# An antibody Fv against a prealbumin-like fold domain

The starting design is an antibody Fv that sits over a loop and the neighbouring strands of a prealbumin-like fold domain-containing protein from Bacillales. All structures and binding effects here are computed, and only experiments could confirm them.

Target: MKSKKGELASLTGQIQKAKGAPKILQAGKYTVGKDLPAGRYLATPVGSGSNFVVWDYSGGLEVNTILGSNGNPSYTFEADDEYTIQTEATVKLSPIQ

Starting design: VH: QVQLQESGPGLVKPSETLSLTCTVSGFFSSDYLWHWVRQAPGKGLEWLGVINLDGRTKYNTPFTSRLTISVDTSKNQFSLKLSSVTAADTAVYYCARAELSIIDHWGQGTLVTVSS VL: EIVLTQSPDFQSVTPKEKVTITCRASQSIASYLHWYQQKPDQSPKLLIKHASTLHSGIPSRFSGSGSGTDFTLTINSLEAEDAATYYCQQAYSNPYTFGQGTKLEIK

Computed backbone of the complex, before any changes:
Amino acid sequence: MKSKKGELASLTGQIQKAKGAPKILQAGKYTVGKDLPAGRYLATPVGSGSNFVVWDYSGGLEVNTILGSNGNPSYTFEADDEYTIQTEATVKLSPIQ
Amino acid sequence: QVQLQESGPGLVKPSETLSLTCTVSGFFSSDYLWHWVRQAPGKGLEWLGVINLDGRTKYNTPFTSRLTISVDTSKNQFSLKLSSVTAADTAVYYCARAELSIIDHWGQGTLVTVSS
Amino acid sequence: EIVLTQSPDFQSVTPKEKVTITCRASQSIASYLHWYQQKPDQSPKLLIKHASTLHSGIPSRFSGSGSGTDFTLTINSLEAEDAATYYCQQAYSNPYTFGQGTKLEIK
């Protein structure tokens, strides 16, 4: 099997199993290390999407993007403990390597 | 309701360390970040740095080698030490509370003069 | 570092007038800008957060607008108690920076 798409899909499934199930976050604020574990995530919109923002532990901006048809179809980011995630629409966070 | 009060020596000699403590009454919660900001006489505001209750810090670039911010959750306090001071460090020093980057409460401020 | 330039540096104003203060960022900061008021011999006080959201307890004569690089603080009917220095602060990236200030005095 040398298809990169097939290999990536298989590895993604194994990583999700090992690191936990995806999280569905409705609009709101969330604390990494409290509401979800620290780690690397793929953010995808559930629905039309909207603003997706992540602040680091000092209040600094790490992610400031729009998910969905008028923005990014997905966004990869790393979240450390005490980061704040704020989403204006429902988002799916899938753990990745 | 939160209140913040700075304390420490008002006069510091050049080359010595400026040391201040902020005592917080009211909510001293991990939902907030704790800042130091200063204002030289007749000048504007200058952000120094920030600490969370787990002791993680970020400092303004010019101060990274001289500035230490620390927290003592058992006393509801956070502190500032600025080493190797000069007359340029003469300022009113404010401690402050923030929701992320939004500073919504400020201490009274304390003047620190650096003079021989 | 993101530089914020306020205009004007100083303005002498008559009560009841509309006052406009501007803040220009050296790069886009989206809407991550806050406004503070500092009366003589007092600590700063938060007025406006995220460019346009009035902080709790602040009189409605204060308003903020703008995004990107150009921001405005407006006082619609100036009162004598509004004599102060006004600062914008960018909250887009560390290090957080302030504008140089705009001093308002009452005639």

HC and LC mark the binder's heavy and light chains, each numbered sequentially rather than by an antibody scheme. Both gather around the target loop from Asp56 to Leu61. On one side, the second HC loop faces the target's acidic Asp80, Asp81 and Glu82. On the other, HC Leu100 and LC Tyr32 rest against target Trp55.

## The heavy-chain loops

What happens with leucine in place of HC Asn52 and glycine in place of HC Leu100? Predicted affinity decreases sharply, and the starting design remains the incumbent, the best so far. The asparagine hydrogen-bonds to target Glu82, and the leucine lies against target Trp55 and Gly59. The variant cannot be placed reliably, and either substitution could be responsible.

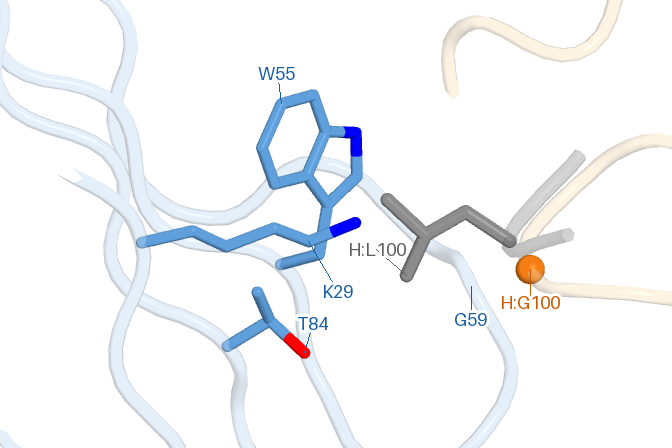
Glycine (new, orange) in place of HC Leu100 (old, gray), with target Lys29, Trp55, Gly59 and Thr84 in blue. In every panel, a dashed line is a polar contact in that particular model; only those that persist from model to model count as bonds in the text.

How does lysine fare in place of HC Arg56? Predicted affinity is about unchanged, so the incumbent stays. Arginine leans on target Tyr57, forms salt bridges with target Asp80 and Glu82, and hydrogen-bonds to the backbone of target Asp81. Lysine keeps only the contact with Tyr57, which HC Lys58 now also touches. Positive charge near the acidic patch may be enough, even without direct bridges.

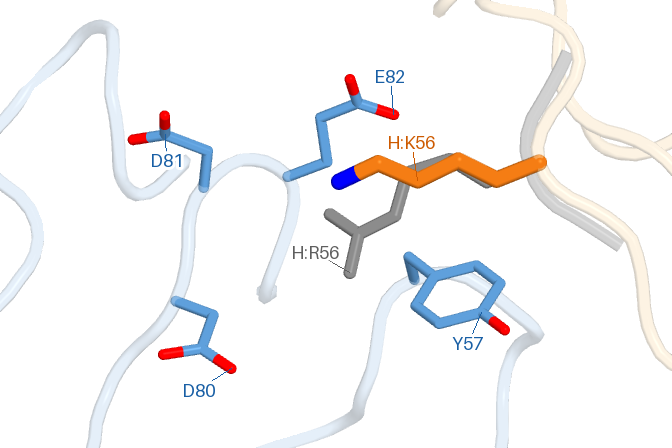
Lysine in place of HC Arg56, with target Tyr57, Asp80, Asp81 and Glu82.

What does aspartate do in place of HC Ser101? Predicted affinity increases, and this variant becomes the incumbent. Serine grazes target Gly59, while aspartate grazes both it and target Trp55. Meanwhile HC Leu100 leaves Gly59, and LC Tyr96 loses its hydrogen bonds to the backbone of target Ser58 and Gly60. These contacts do not explain the gain.

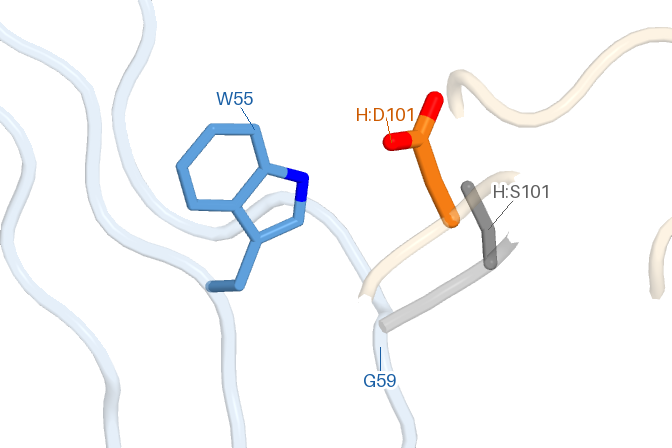
Aspartate in place of HC Ser101, with target Trp55 and Gly59.

What follows from asparagine in place of HC Thr57 and tyrosine in place of HC Leu100? A large decrease in predicted affinity rules the pair out. The backbone at HC 57 still bonds to target Tyr57. The new tyrosine keeps leucine's contacts with target Trp55 and Thr84, adding packing and a hydrogen bond with target Lys29. Nothing in these contacts accounts for the loss, and neither substitution is tested alone.

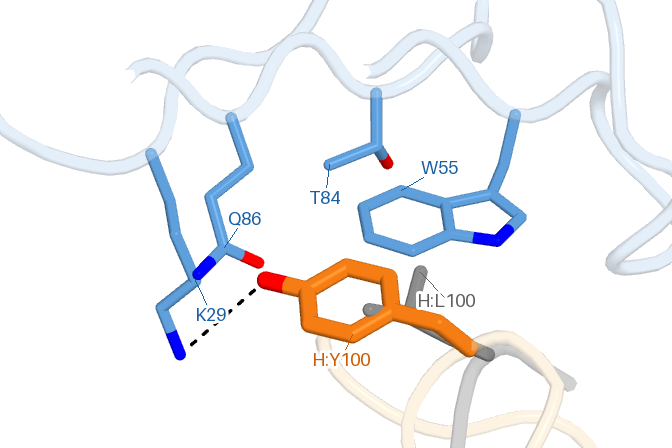
Tyrosine in place of HC Leu100, with target Lys29, Trp55, Thr84 and Gln86.

What about histidine in place of HC Arg56? Predicted affinity decreases steeply, and arginine stays. No dependable bound arrangement emerges to compare with arginine's salt bridges. Histidine is shorter than arginine or lysine and mostly neutral, so it probably complements the acidic patch poorly.

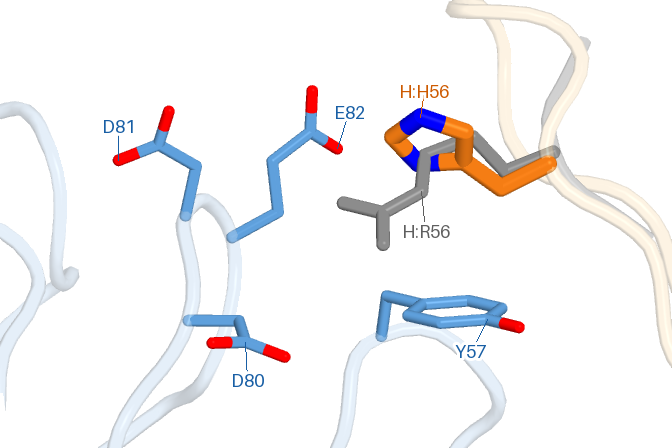
Histidine in place of HC Arg56, with target Tyr57, Asp80, Asp81 and Glu82.

## The flanks of the site

How does the design respond to aspartate in place of LC Tyr32? Its predicted affinity decreases greatly, so tyrosine is kept. In the incumbent, the ring covers target Leu61 and Asn64 and hydrogen-bonds to the latter. The variant's position is uncertain, but a short, charged side chain seems ill suited to covering a leucine.

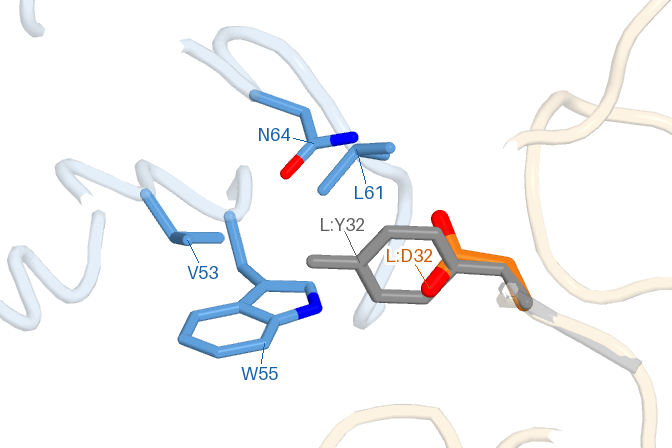
Aspartate in place of LC Tyr32, overlaid on the earlier design's pose, with target Val53, Trp55, Leu61 and Asn64.

What comes of serine in place of HC Asp54? Predicted affinity increases greatly, giving a new incumbent. Aspartate holds a negative charge against target Glu82, whereas serine offers that residue a hydrogen bond. Trading repulsion for a small neutral donor is the likely reason. Elsewhere, HC Asp101 gains a hydrogen bond to target Trp55.

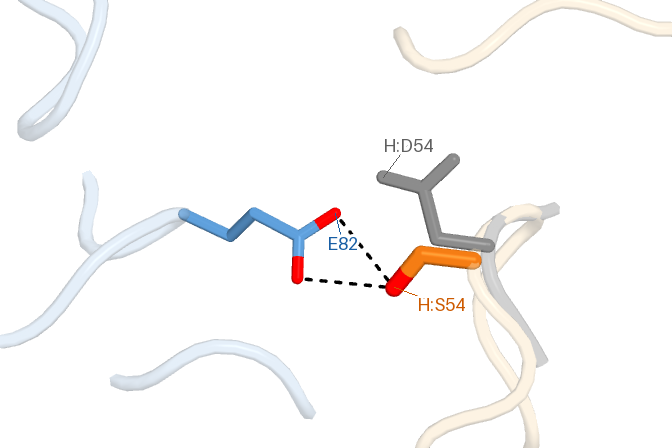
Serine in place of HC Asp54, with target Glu82.

And serine in place of LC Tyr32? This step decreases predicted affinity and is dropped. Serine only brushes target Leu61 and gives up the contacts with target Asn64, while HC Asp101 loses its bond to target Trp55. Both short replacements at LC 32 do worse, suggesting that the ring's reach and surface matter.

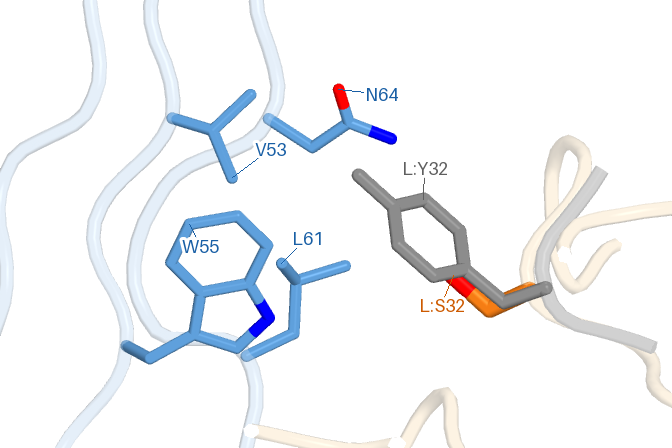
Serine in place of LC Tyr32, with target Val53, Trp55, Leu61 and Asn64.

What does isoleucine do in place of HC Arg56? Predicted affinity decreases sharply, leaving the incumbent in place. The complex cannot be modelled with confidence. A branched hydrocarbon cannot replace arginine's salt bridges to target Asp80 and Glu82, which again points to a need for positive charge.

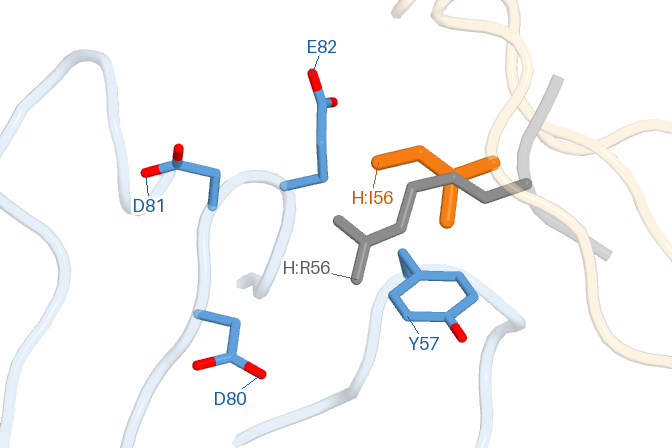
Isoleucine in place of HC Arg56, with target Tyr57, Asp80, Asp81 and Glu82.

What if histidine in place of HC Arg56 comes with glutamate in place of LC Ala30? Predicted affinity decreases by a wide margin, and neither is kept. Glutamate hydrogen-bonds to target Asn64, which alanine hardly reaches. Histidine still meets target Tyr57 but has no hold on the acidic patch, and the hydrogen bonds from HC Thr57 and Asp101 disappear. Its earlier result alone makes histidine the likelier cause.

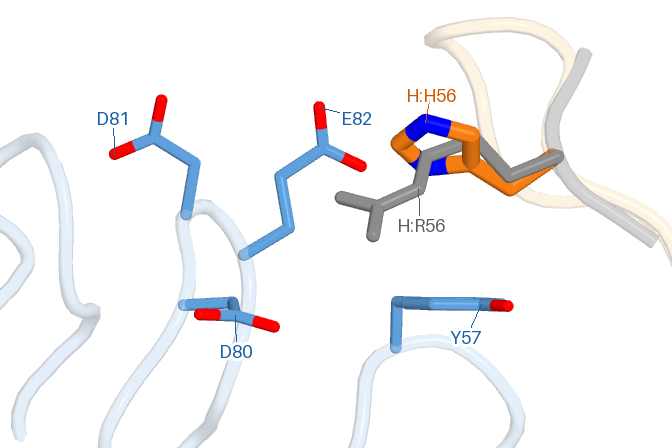
Histidine in place of HC Arg56, beside target Tyr57, Asp80, Asp81 and Glu82.

How does arginine fare in place of HC Ser54? Predicted affinity decreases, so serine stays. Arginine replaces the hydrogen bond to target Glu82 with packing and a salt bridge, while HC Asp101 loses its bond to target Trp55. Fitting a long, flexible side chain here may cost more than the charge pairing returns.

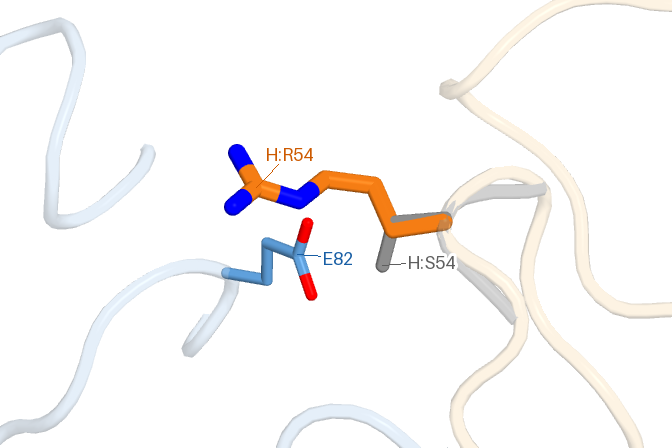
Arginine in place of HC Ser54, with target Glu82.

## The central loop and its surroundings

What happens with glycine in place of LC Tyr96? Predicted affinity holds roughly steady, and the incumbent is retained. Tyrosine hydrogen-bonds to the backbone of target Gly59, whereas glycine makes no lasting contact. That bond apparently contributes little on balance.

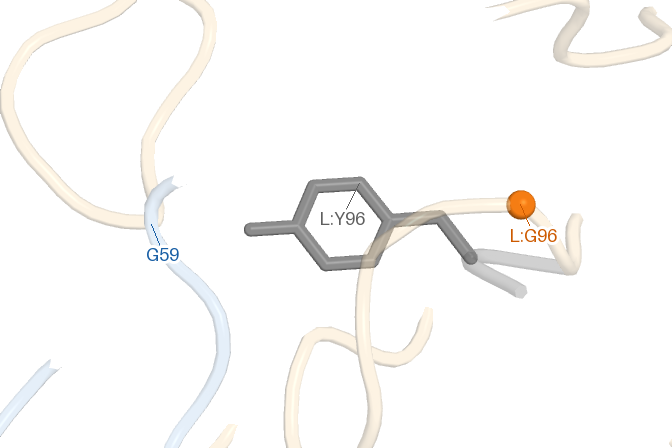
Glycine in place of LC Tyr96, with target Gly59.

What about methionine in place of both HC Leu33 and HC Lys58? The pair strongly decreases predicted affinity and is set aside. At HC 33, contact with target Ser58 persists. At HC 58, the salt bridge to target Asp56 vanishes and packing against target Tyr57 and Ser58 fades. HC Thr57 and Asp101 also lose their hydrogen bonds. A generally looser fit may explain the result, though the substitutions' effects cannot be separated.

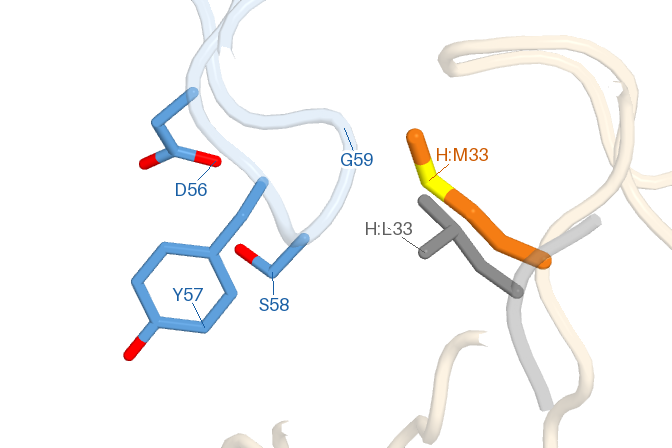
Methionine in place of HC Leu33, with target Asp56, Tyr57, Ser58 and Gly59.

What does phenylalanine do in place of LC Tyr92? There is little change in predicted affinity, and tyrosine stays. Either ring rests on target Leu61, so the hydroxyl appears dispensable at this hydrophobic contact.

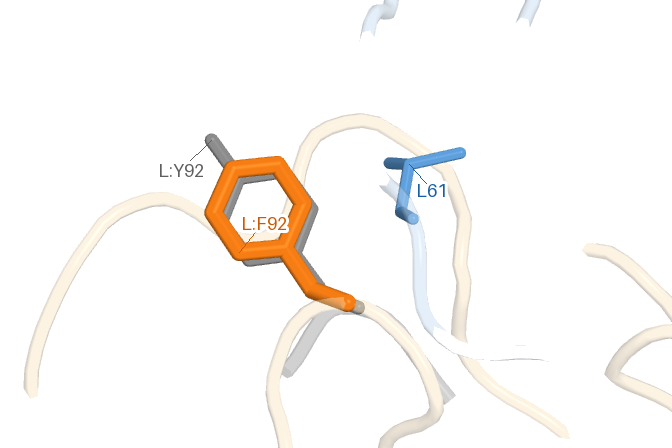
Phenylalanine in place of LC Tyr92, with target Leu61.

What follows from tyrosine in place of HC Ser54 and asparagine in place of HC Asp101? Predicted affinity decreases steeply, and the incumbent stands. The hydrogen bonds to target Glu82 and Trp55, respectively, give way to simple packing, and LC Tyr32 settles against Trp55 too. The added packing seems a poor trade for those bonds, but this step cannot apportion the loss.

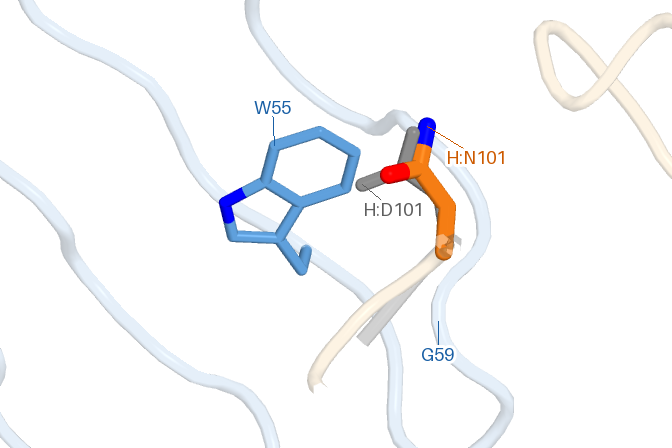
Asparagine in place of HC Asp101, with target Trp55 and Gly59.

And glycine in place of HC Asp101? Predicted affinity decreases, so aspartate is kept. The hydrogen bond to target Trp55 goes, although LC Tyr32 gains contact with that ring. Farther off, HC Arg56 loses its bridge to target Asp80, and HC Lys58 parts from target Asp56 and Tyr57. Aspartate may therefore help seat the wider interface.

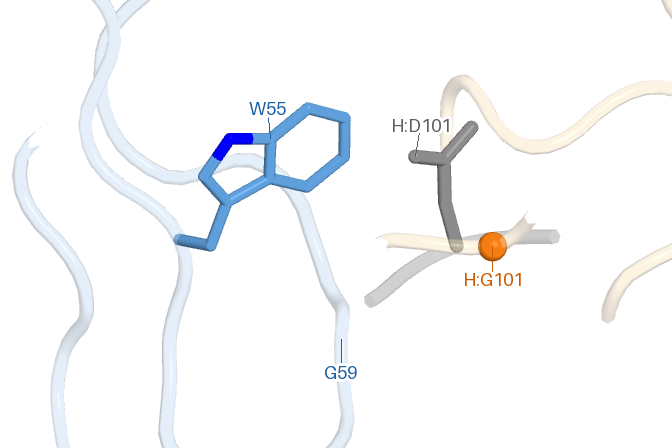
Glycine in place of HC Asp101, with target Trp55 and Gly59.

How does tyrosine in place of HC Ser54 fare alone? It brings a large decrease in predicted affinity and is discarded. The ring lies against target Glu82 without serine's hydrogen bond, and HC Asp101 no longer bonds to target Trp55. Tyrosine could thus account for the earlier paired loss. With the aspartate and arginine results, this suggests that HC 54 suits a small, uncharged residue.

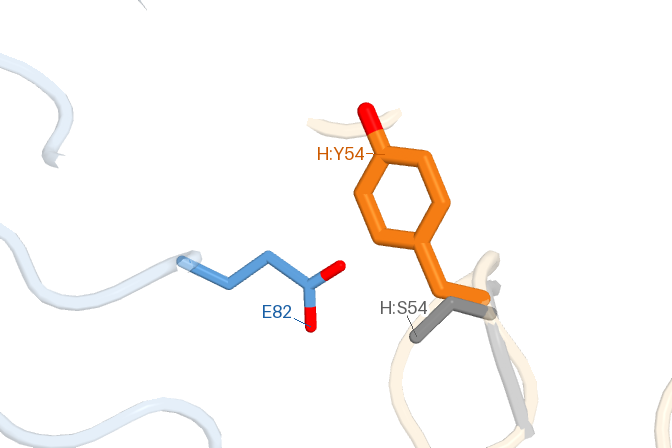
Tyrosine in place of HC Ser54, with target Glu82.

What comes of valine in place of HC Leu33 and arginine in place of LC Asn94? Predicted affinity increases, and both enter the incumbent. Valine keeps leucine's contact with target Ser58. Where asparagine only skims target Ser58 and Gly60, arginine hydrogen-bonds to both the side chain and backbone of Ser58. HC Asn52 gains a bond to the backbone of target Tyr57, while HC Thr57 loses its bond to that residue and HC Lys58 leaves target Asp56 and Ser58. The new bonds plausibly outweigh the losses, but neither substitution can be credited alone.

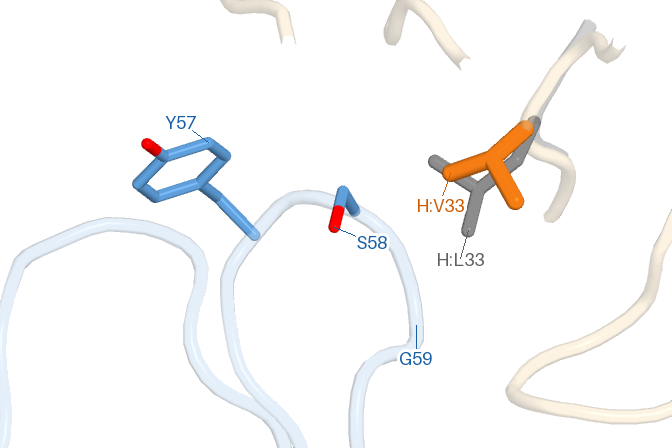
Valine in place of HC Leu33, with target Tyr57, Ser58 and Gly59.

## The whole interface

The best design of the series differs from the start by HC Val33, Ser54 and Asp101 and LC Arg94. Its predicted affinity is far higher, and its interface is modelled with confidence.

Final design: VH: QVQLQESGPGLVKPSETLSLTCTVSGFFSSDYVWHWVRQAPGKGLEWLGVINLSGRTKYNTPFTSRLTISVDTSKNQFSLKLSSVTAADTAVYYCARAELDIIDHWGQGTLVTVSS VL: EIVLTQSPDFQSVTPKEKVTITCRASQSIASYLHWYQQKPDQSPKLLIKHASTLHSGIPSRFSGSGSGTDFTLTINSLEAEDAATYYCQQAYSRPYTFGQGTKLEIK

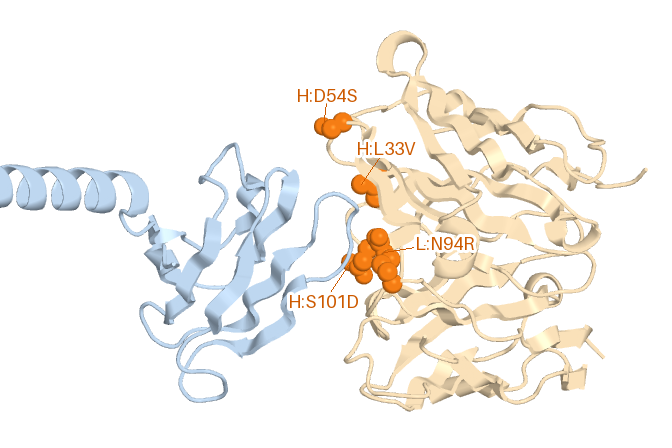
The final complex, with the target pale blue, the binder pale orange and side chains that differ from the start as orange spheres.

What does this target want from a binder? At its acidic patch, the predictions favor a long, positive side chain at HC 56, either arginine or lysine, and a small, neutral hydrogen-bond donor at HC 54. Around target Trp55, they favor HC Asp101 alongside Leu100, with HC Glu99, never varied, pairing with target Lys29. Target Leu61 is covered by aromatic rings: tyrosine at LC 32, and tyrosine or phenylalanine at LC 92. At target Ser58, HC Val33 and LC Arg94 are favored as a pair, while nearby LC 96 tolerates losing its side chain.

The predictions argue against negative charge or bulk at HC 54, neutral residues at HC 56, glycine at HC 101 and short side chains at LC 32. Substitutions at HC 52, 57, 58 and 100 fare badly in pairs and are untested alone, so they call for caution rather than a firm rule.